Scientist: The target is DExH16 (SUV3), a mitochondrial RNA helicase from Arabidopsis thaliana, and the binder is a nanobody.

The target sequence is: LVEDILKVTGDDVEVHTYERLSPLVPLKVPVSSVSSIKTGDCLVTFSRKDIYAYKKTIERAGKHLCSVVYGSLPPETRTAQATRFNDETNDFDVLVASDAIGMGLNLNISRIIFSTLQKYDGSETRDLTVSEIKQIAGRAGRFQSKFPIGEVTCLHKEDLPLLHSSLKSPSPILERAGLFPTFDLLS

The starting nanobody is: DVQLVESGGGLVQPGGSLRLSCAASGFTFSEYDVGWFRQAPGKEREFIGAISWSGYDTYYAVSEKGRFTISRDNSKNTLYLQMNSLRPEDTAVYYCAAGEYSEPLDFEYDYWGQGTLVTVSS

In silico complex, binder last:
């Protein structure tokens, strides 16, 4: 079933080696402290309040500046934030973002860090689905970029089991979290 | 005691310029995001712009594109708003505000000034 879907859509492994999927490494250690934030990190959260709170917390540590991306940003602003994050000539080398990081943006992310595996969906707080986790995690790493191998982890140790079990789902489509490589723009 | 005191308001002709200042005391100004708001008679308070604690990020209301410039000087504990090409509809009381963990585009700032009146007379 999964193979048939890949072949029908034209997304088989050998056909899109030009739009290659990066290896994704689920880490076993959480990012428990701001001191563990590194260049190329994307901290994922699910409210604008938390985005700006994490941005400020990270910046106050004095080692990084943060770009922000979320769905309600105007398109021009999202593009400017993404450009600033990708620009190696400045100190804006960390991203704090919502699950909107897949909305047609070219982002050179080294490591995805989930602040939580729950989101408010407009009516209730619920766990992220396996598909949501894989889509977000798959944004880490890019072939022929500064970060060719993607890493993924959580802020909290308690979330790691769900993250790891979600990434181990037996779907080849899910192992290719970048099955929307048409959104991997020019690099 | 925390204080934010706006100054620099007054009467100005359409097309003119004003520079507003907001002097801060009673808190560590350099640790706060700060912003400008205004309220015209009979209208709700509206966001004009904000600048992050570090000064590296600025945000502007879409309606103010290119006419207003926000800046800060942490050594003087002062926030500024340079207003150019003023119009009669810019007539309002202008407020500064400060927040430690506030969303820059939201009215949830912790401290507010008393306001300074700007009148643009045609």
């Amino acid at each position: 079933l999964v193979e048939d879907i890949l072949k029908v859509t034209g997304d088989d492994v050998e056909v899109h080696t030009y739009e290659r999927l990066s290896p994704l490494v689920p880490l076993k250690v959480p990012v428990s402290s701001v001191s563990s934030i590194k260049t190329g990190d994307c901290l994922v959260t699910f409210s604008r309040k938390d985005i700006y709170a994490y941005k400020k917390t990270i910046e106050r540590a004095g080692k990084h500046l943060c770009s922000v991306v979320y769905g309600s940003l105007p398109p021009e602003t999202r593009t400017a934030q993404a450009t600033r994050f990708n620009d190696e000539t400045n100190d804006f080398d960390v991203l704090v973002a919502s699950d909107a990081i897949g909305m047609g943006l070219n982002l050179n992310i080294s490591r995805i860090i989930f602040s939580t595996l729950q989101k408010y969906d407009g009516s209730e707080t619920r766990d992220l689905t396996v598909s949501e986790i894989k889509q977000i995690a798959g944004r880490a790493g890019r072939f022929q970029s500064k970060f060719p191998i993607g890493e993924v982890t959580c802020l909290h140790k308690e979330d790691l089991p769900l993250l790891h079990s979600s990434l181990k789902s037996p779907s080849p489509i899910l192992e290719r979290a970048g099955l929307f490589p048409t959104f991997d723009l020019l690099s | 005691d925390v204080q934010l005191v706006e100054s620099g308001g007054g009467l100005v002709q359409p097309g003119g310029s004003l520079r507003l200042s907001c002097a801060a005391s009673g808190f560590t100004f350099s640790e706060y995001d700060v912003g400008w708001f205004r309220q015209a008679p009979g209208k709700e308070r509206e966001f004009i712009g904000a600048i992050s604690w570090s000064g590296y990020d600025t945000y502007y209301a879409v309606s103010e594109k290119g006419r207003f410039t926000i800046s800060r000087d942490n050594s003087k504990n002062t926030l500024y708003l340079q207003m150019n090409s003023l119009r009669p509809e810019d007539t309002a009381v202008y407020y500064c505000a400060a927040g430690e963990y506030s969303e820059p585009l939201d009215f949830e700032y912790d401290y507010w000034g008393q306001g300074t009146l700007v009148t643009v007379s045609s």

What site does it cover?

Colleague: A largely helical, basic patch. Every structure and outcome here is a computational prediction, not a measurement. Numbering is sequential along each chain, without an antibody scheme. Binder Glu31, in CDR1, forms a salt bridge with target Arg60. In CDR2, Trp53 lies against target Lys56, Glu59 and Arg60, while Asp57 pairs with target Lys55 and Arg84. CDR3 reaches target Arg48 and Tyr52.

Scientist: The starting design is the first incumbent. What do E103D and P104W do to it?

Colleague: The pair is computed to be unfavorable. Binder Glu103 originally forms a salt bridge with target Arg48, and both it and Pro104 rest on target Tyr52. With the shorter acid and bulky indole, no reliable pose emerges, so there are no new contacts to interpret.

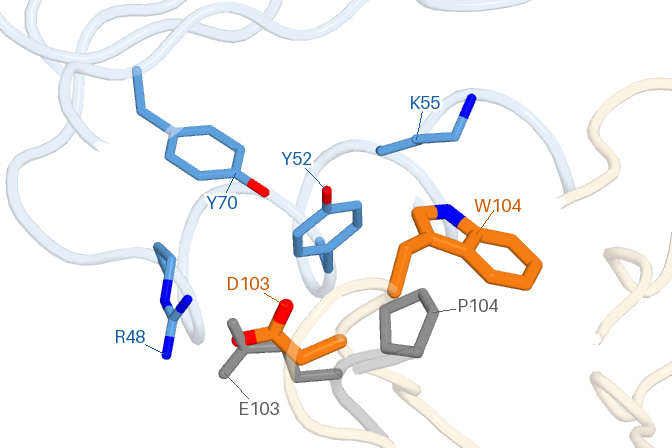
E103D and P104W are shown near target Arg48 and Tyr52, with old side chains gray, new ones orange and target residues blue. Only one of the repeated predictions is pictured each time, with dashes for its possible hydrogen bonds; a bond that most other predictions lack is treated as absent in the text.

Scientist: What about E103D, P104T and L105Y?

Colleague: This round is also computed to be unfavorable. It additionally enlarges binder Leu105, which only grazes target Tyr70. The nanobody's placement becomes uncertain, and no single substitution can be blamed.

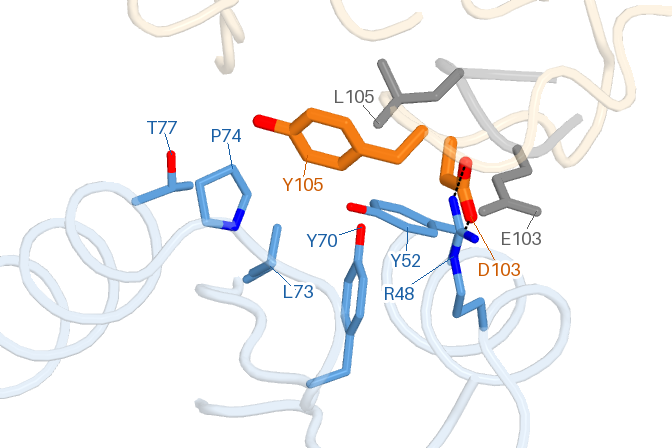
E103D and L105Y appear with target Arg48, Tyr52 and Tyr70.

Scientist: And E103D and P104T with D106G?

Colleague: Together they are computed to be unfavorable. Binder Asp106 has no lasting target contact to lose. Replacing proline and adding glycine might loosen the loop, but the pose is too doubtful to tell.

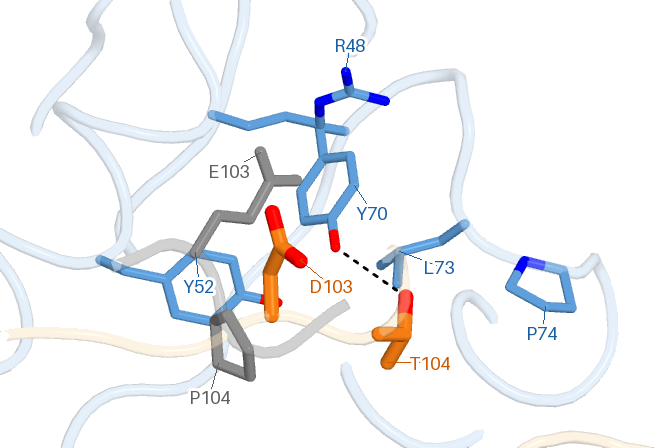
E103D and P104T are drawn near target Arg48 and Tyr52, with the old binder laid onto the new pose.

Scientist: Suppose E103D and P104T come with L105I.

Colleague: That too is computed to be unfavorable. Isoleucine preserves the hydrophobic character beside target Tyr70, yet no dependable pose results.

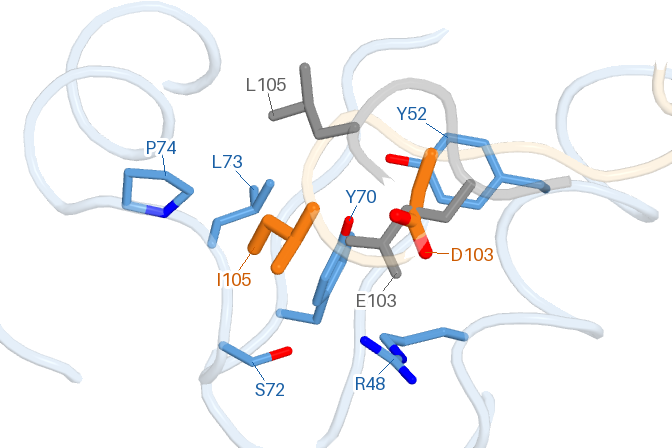
E103D and L105I appear by target Arg48 and Tyr70, with the old binder superimposed on the new pose.

Scientist: How does D33Y fare, in CDR1?

Colleague: It is computed to be unfavorable, so the starting design stays. Binder Asp33 merely brushes target Lys56, but with tyrosine the nanobody cannot be placed confidently. Perhaps the ring lacks room.

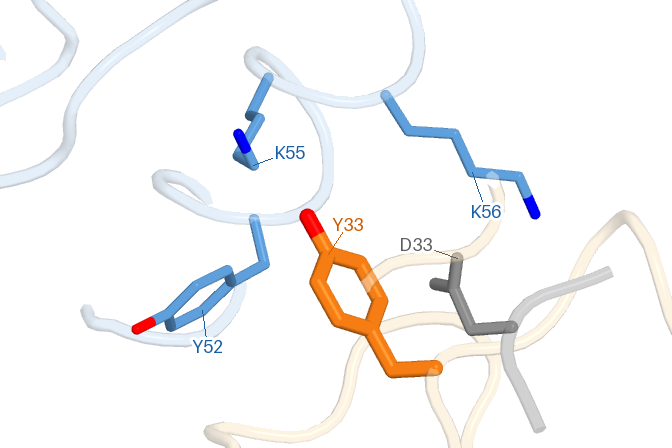
D33Y is shown with target Tyr52, Lys55 and Lys56.

Scientist: What about Y59W, E103D, P104Y and Y109S?

Colleague: This set is computed to be strongly favorable and becomes the incumbent. Where binder Pro104 meets only target Tyr52, Tyr104 packs against target Tyr52, Val68, Leu73 and Gln81, makes a backbone hydrogen bond with that tyrosine and hydrogen bonds to target Arg84. A ring tipped with a hydroxyl plausibly suits this partly nonpolar, partly polar surface. Binder Asp103 keeps the bridge to target Arg48, so the shorter acid is tolerated here.

The pose also shifts: binder Leu105 settles onto target Arg48, Tyr70 and Ser72, and binder Asp57 escapes the like charge of target Glu59. Binder position 59 loses its faint contacts, and 109 has no steady one before or after. Tyr104 looks important, but the round does not isolate it.

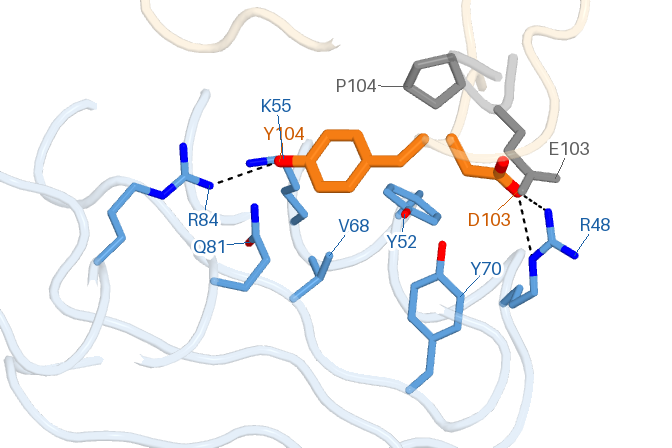
P104Y and E103D are drawn among target Arg48, Tyr52, Val68 and Arg84, with the old binder laid onto the new pose.

Scientist: What follows from E31Y and D103F?

Colleague: They are computed to be strongly unfavorable. In the incumbent, Glu31 makes a backbone hydrogen bond with target Lys56, and Asp103 pairs with target Arg48. The aromatic replacements leave no trustworthy pose, possibly because two acids facing a basic surface are gone.

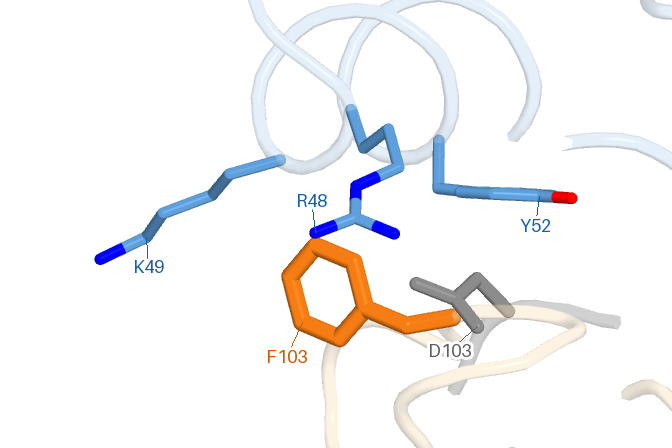
D103F appears beside target Arg48, Lys49 and Tyr52.

Scientist: And D33E?

Colleague: The substitution is computed to be unfavorable. Binder Asp33 now has no steady contact, and glutamate just reaches target Lys56. Binder Tyr101 gains packing, but Tyr104 loses its hold on target Tyr52 and Val68, and binder Asp57 again nears target Glu59. The cost seems to be indirect.

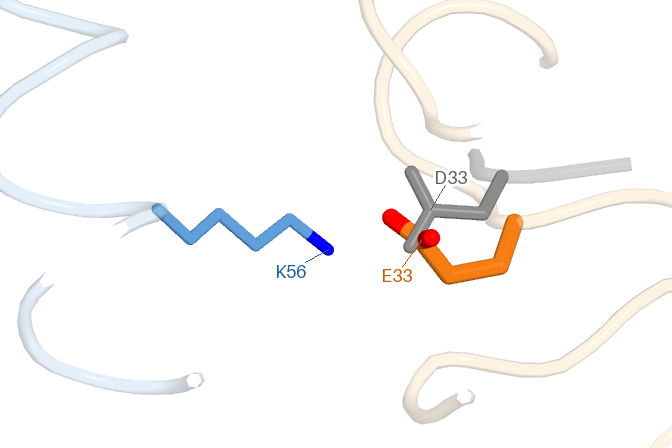
D33E is shown with target Lys56.

Scientist: How about S30D with Y56R?

Colleague: The combination is computed to be favorable and is carried forward. Binder position 30 makes no stable contact either way, and Arg56 leans on target Leu65 as the tyrosine does. These contacts do not explain the gain.

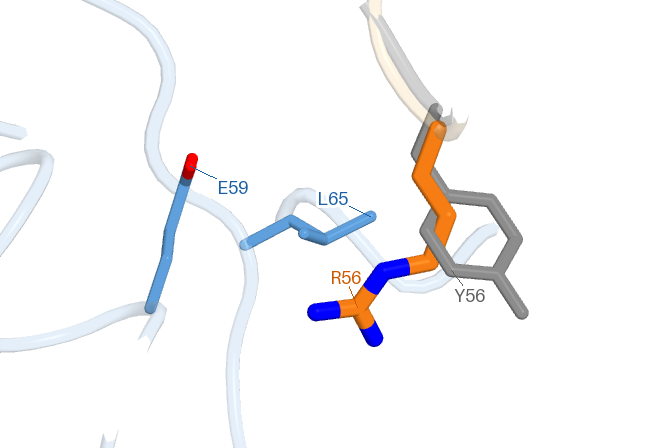
Y56R is drawn near target Glu59 and Leu65.

Scientist: What do G55R and R56H do?

Colleague: They are computed to be unfavorable, and the incumbent stands. Binder His56 still meets target Leu65, while neither glycine nor arginine at 55 engages the target. Again the contacts offer no reason.

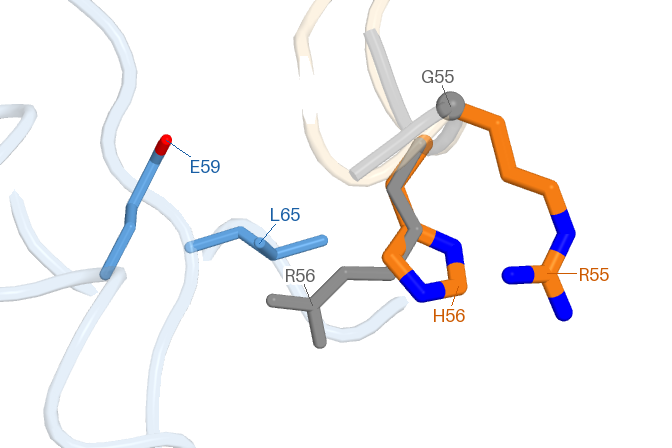
R56H and G55R appear with target Glu59 and Leu65.

Scientist: And S52Y with S54H, in the same loop?

Colleague: This round is computed to be favorable, giving a new incumbent. Neither serine has a steady partner on the target. Now the binder's own Tyr52 lies against target Lys55, while binder His54 hydrogen bonds to target Glu59 and packs against it and Leu65. The rings probably span a gap that serines cannot.

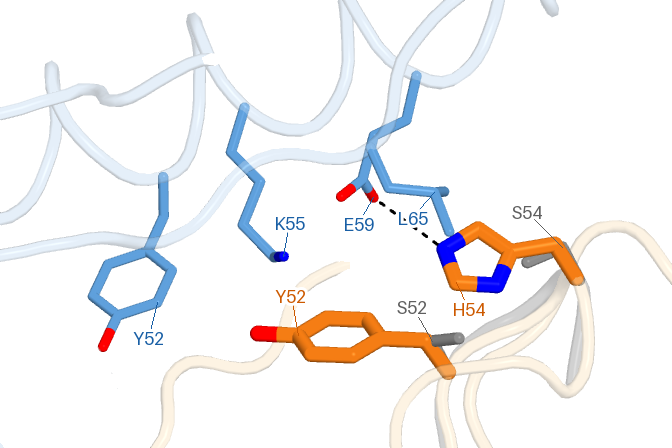
S54H and S52Y are shown near target Lys55, Glu59 and Leu65.

Scientist: What happens with Y52S and H54Y?

Colleague: The result is computed to be strongly unfavorable. Binder Ser52 gives up the packing against target Lys55. Binder Tyr54 touches target Glu59, Leu65 and Phe92, but hydrogen bonds to Lys55 instead of Glu59. Binder Asp57 loses its bridge to that lysine, and binder Trp53 and Arg56 lose packing. New salt bridges from binder Glu31 and Glu100 apparently do not compensate.

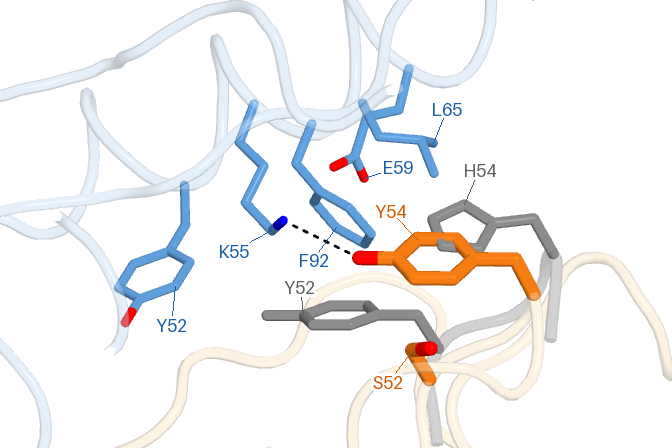
H54Y and Y52S appear among target Lys55, Glu59, Leu65 and Phe92.

Scientist: What about W53A?

Colleague: On its own, it is computed to be strongly unfavorable. Binder Trp53 covers target Glu59 and Arg60, and alanine leaves no credible pose. The broad indole likely serves as an anchor that a methyl group cannot replace.

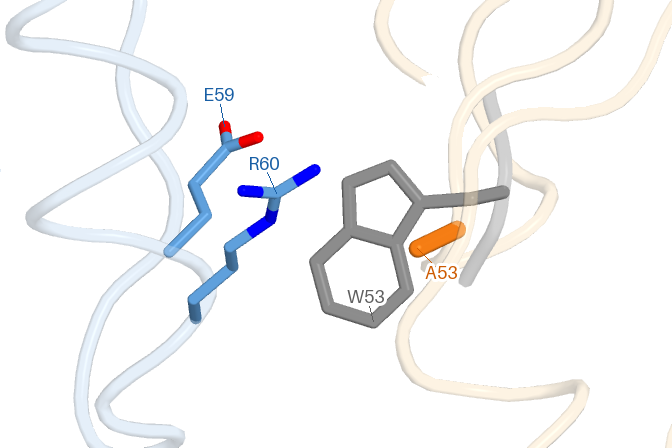
W53A is drawn beside target Glu59 and Arg60.

Scientist: And Y52Q?

Colleague: Glutamine there is computed to be unfavorable. It trades packing against target Lys55 for a hydrogen bond. Elsewhere, binder Glu31 gains a backbone hydrogen bond and Asp57 sheds a like-charge contact, but Leu105 loses target Leu73. A ring along the lysine's hydrocarbon stem may be worth more than a polar link.

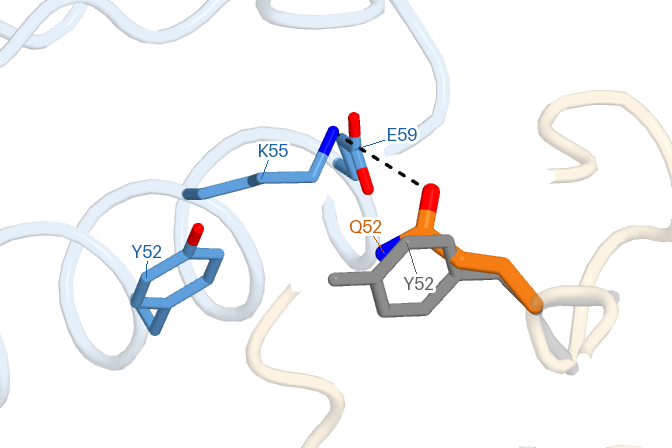
Binder Y52Q is shown with target Tyr52, Lys55 and Glu59.

Scientist: How do W53Q and D103Y fare?

Colleague: They are computed to be strongly unfavorable. They remove both the indole over target Glu59 and Arg60 and the acid paired with target Arg48, and the pose becomes unreliable. Their separate costs are unknown.

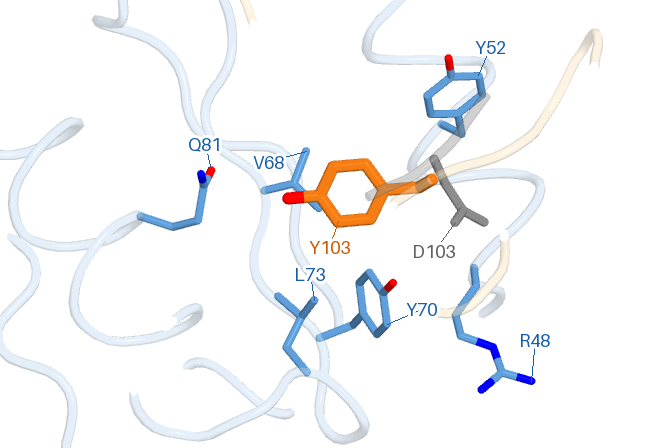
D103Y appears near target Arg48, Tyr52 and Tyr70.

Scientist: Which design is best overall?

Colleague: The incumbent carrying S30D, S52Y, S54H, Y56R, Y59W, E103D, P104Y and Y109S. Relative to the start, it is computed to be strongly favorable, with a confidently predicted interface.

Its sequence is: DVQLVESGGGLVQPGGSLRLSCAASGFTFDEYDVGWFRQAPGKEREFIGAIYWHGRDTWYAVSEKGRFTISRDNSKNTLYLQMNSLRPEDTAVYYCAAGEYSDYLDFESDYWGQGTLVTVSS

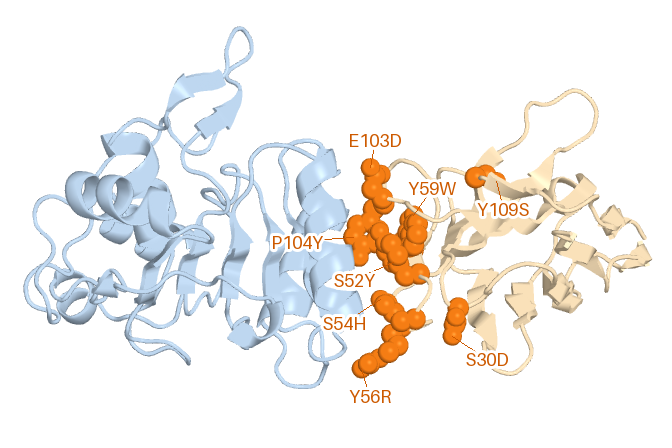
The final complex shows the target in pale blue, the binder in pale orange and side chains that differ from the start as orange spheres.

Scientist: So what does this target want from a binder?

Colleague: The predictions favor rings for packing and charges matched to nearby partners. In CDR2, that means Tyr52 on target Lys55, Trp53 across target Glu59 and Arg60, and His54 hydrogen bonded to target Glu59. Binder Asp57 pairs with target Lys55 and Arg84, and in the final model binder Arg56 pairs with target Asp91. In CDR3, they favor an acid at 103 for target Arg48, tyrosine at 104 between target Tyr52, Val68, Gln81 and Arg84, and leucine at 105 against the target loop from Tyr70 to Pro74.

They disfavor enlarging binder Asp33 or removing the rings at binder positions 52 and 53. Aromatics at 103, tryptophan or threonine at 104, and tyrosine at 54 also look best avoided, though each appears only alongside other substitutions.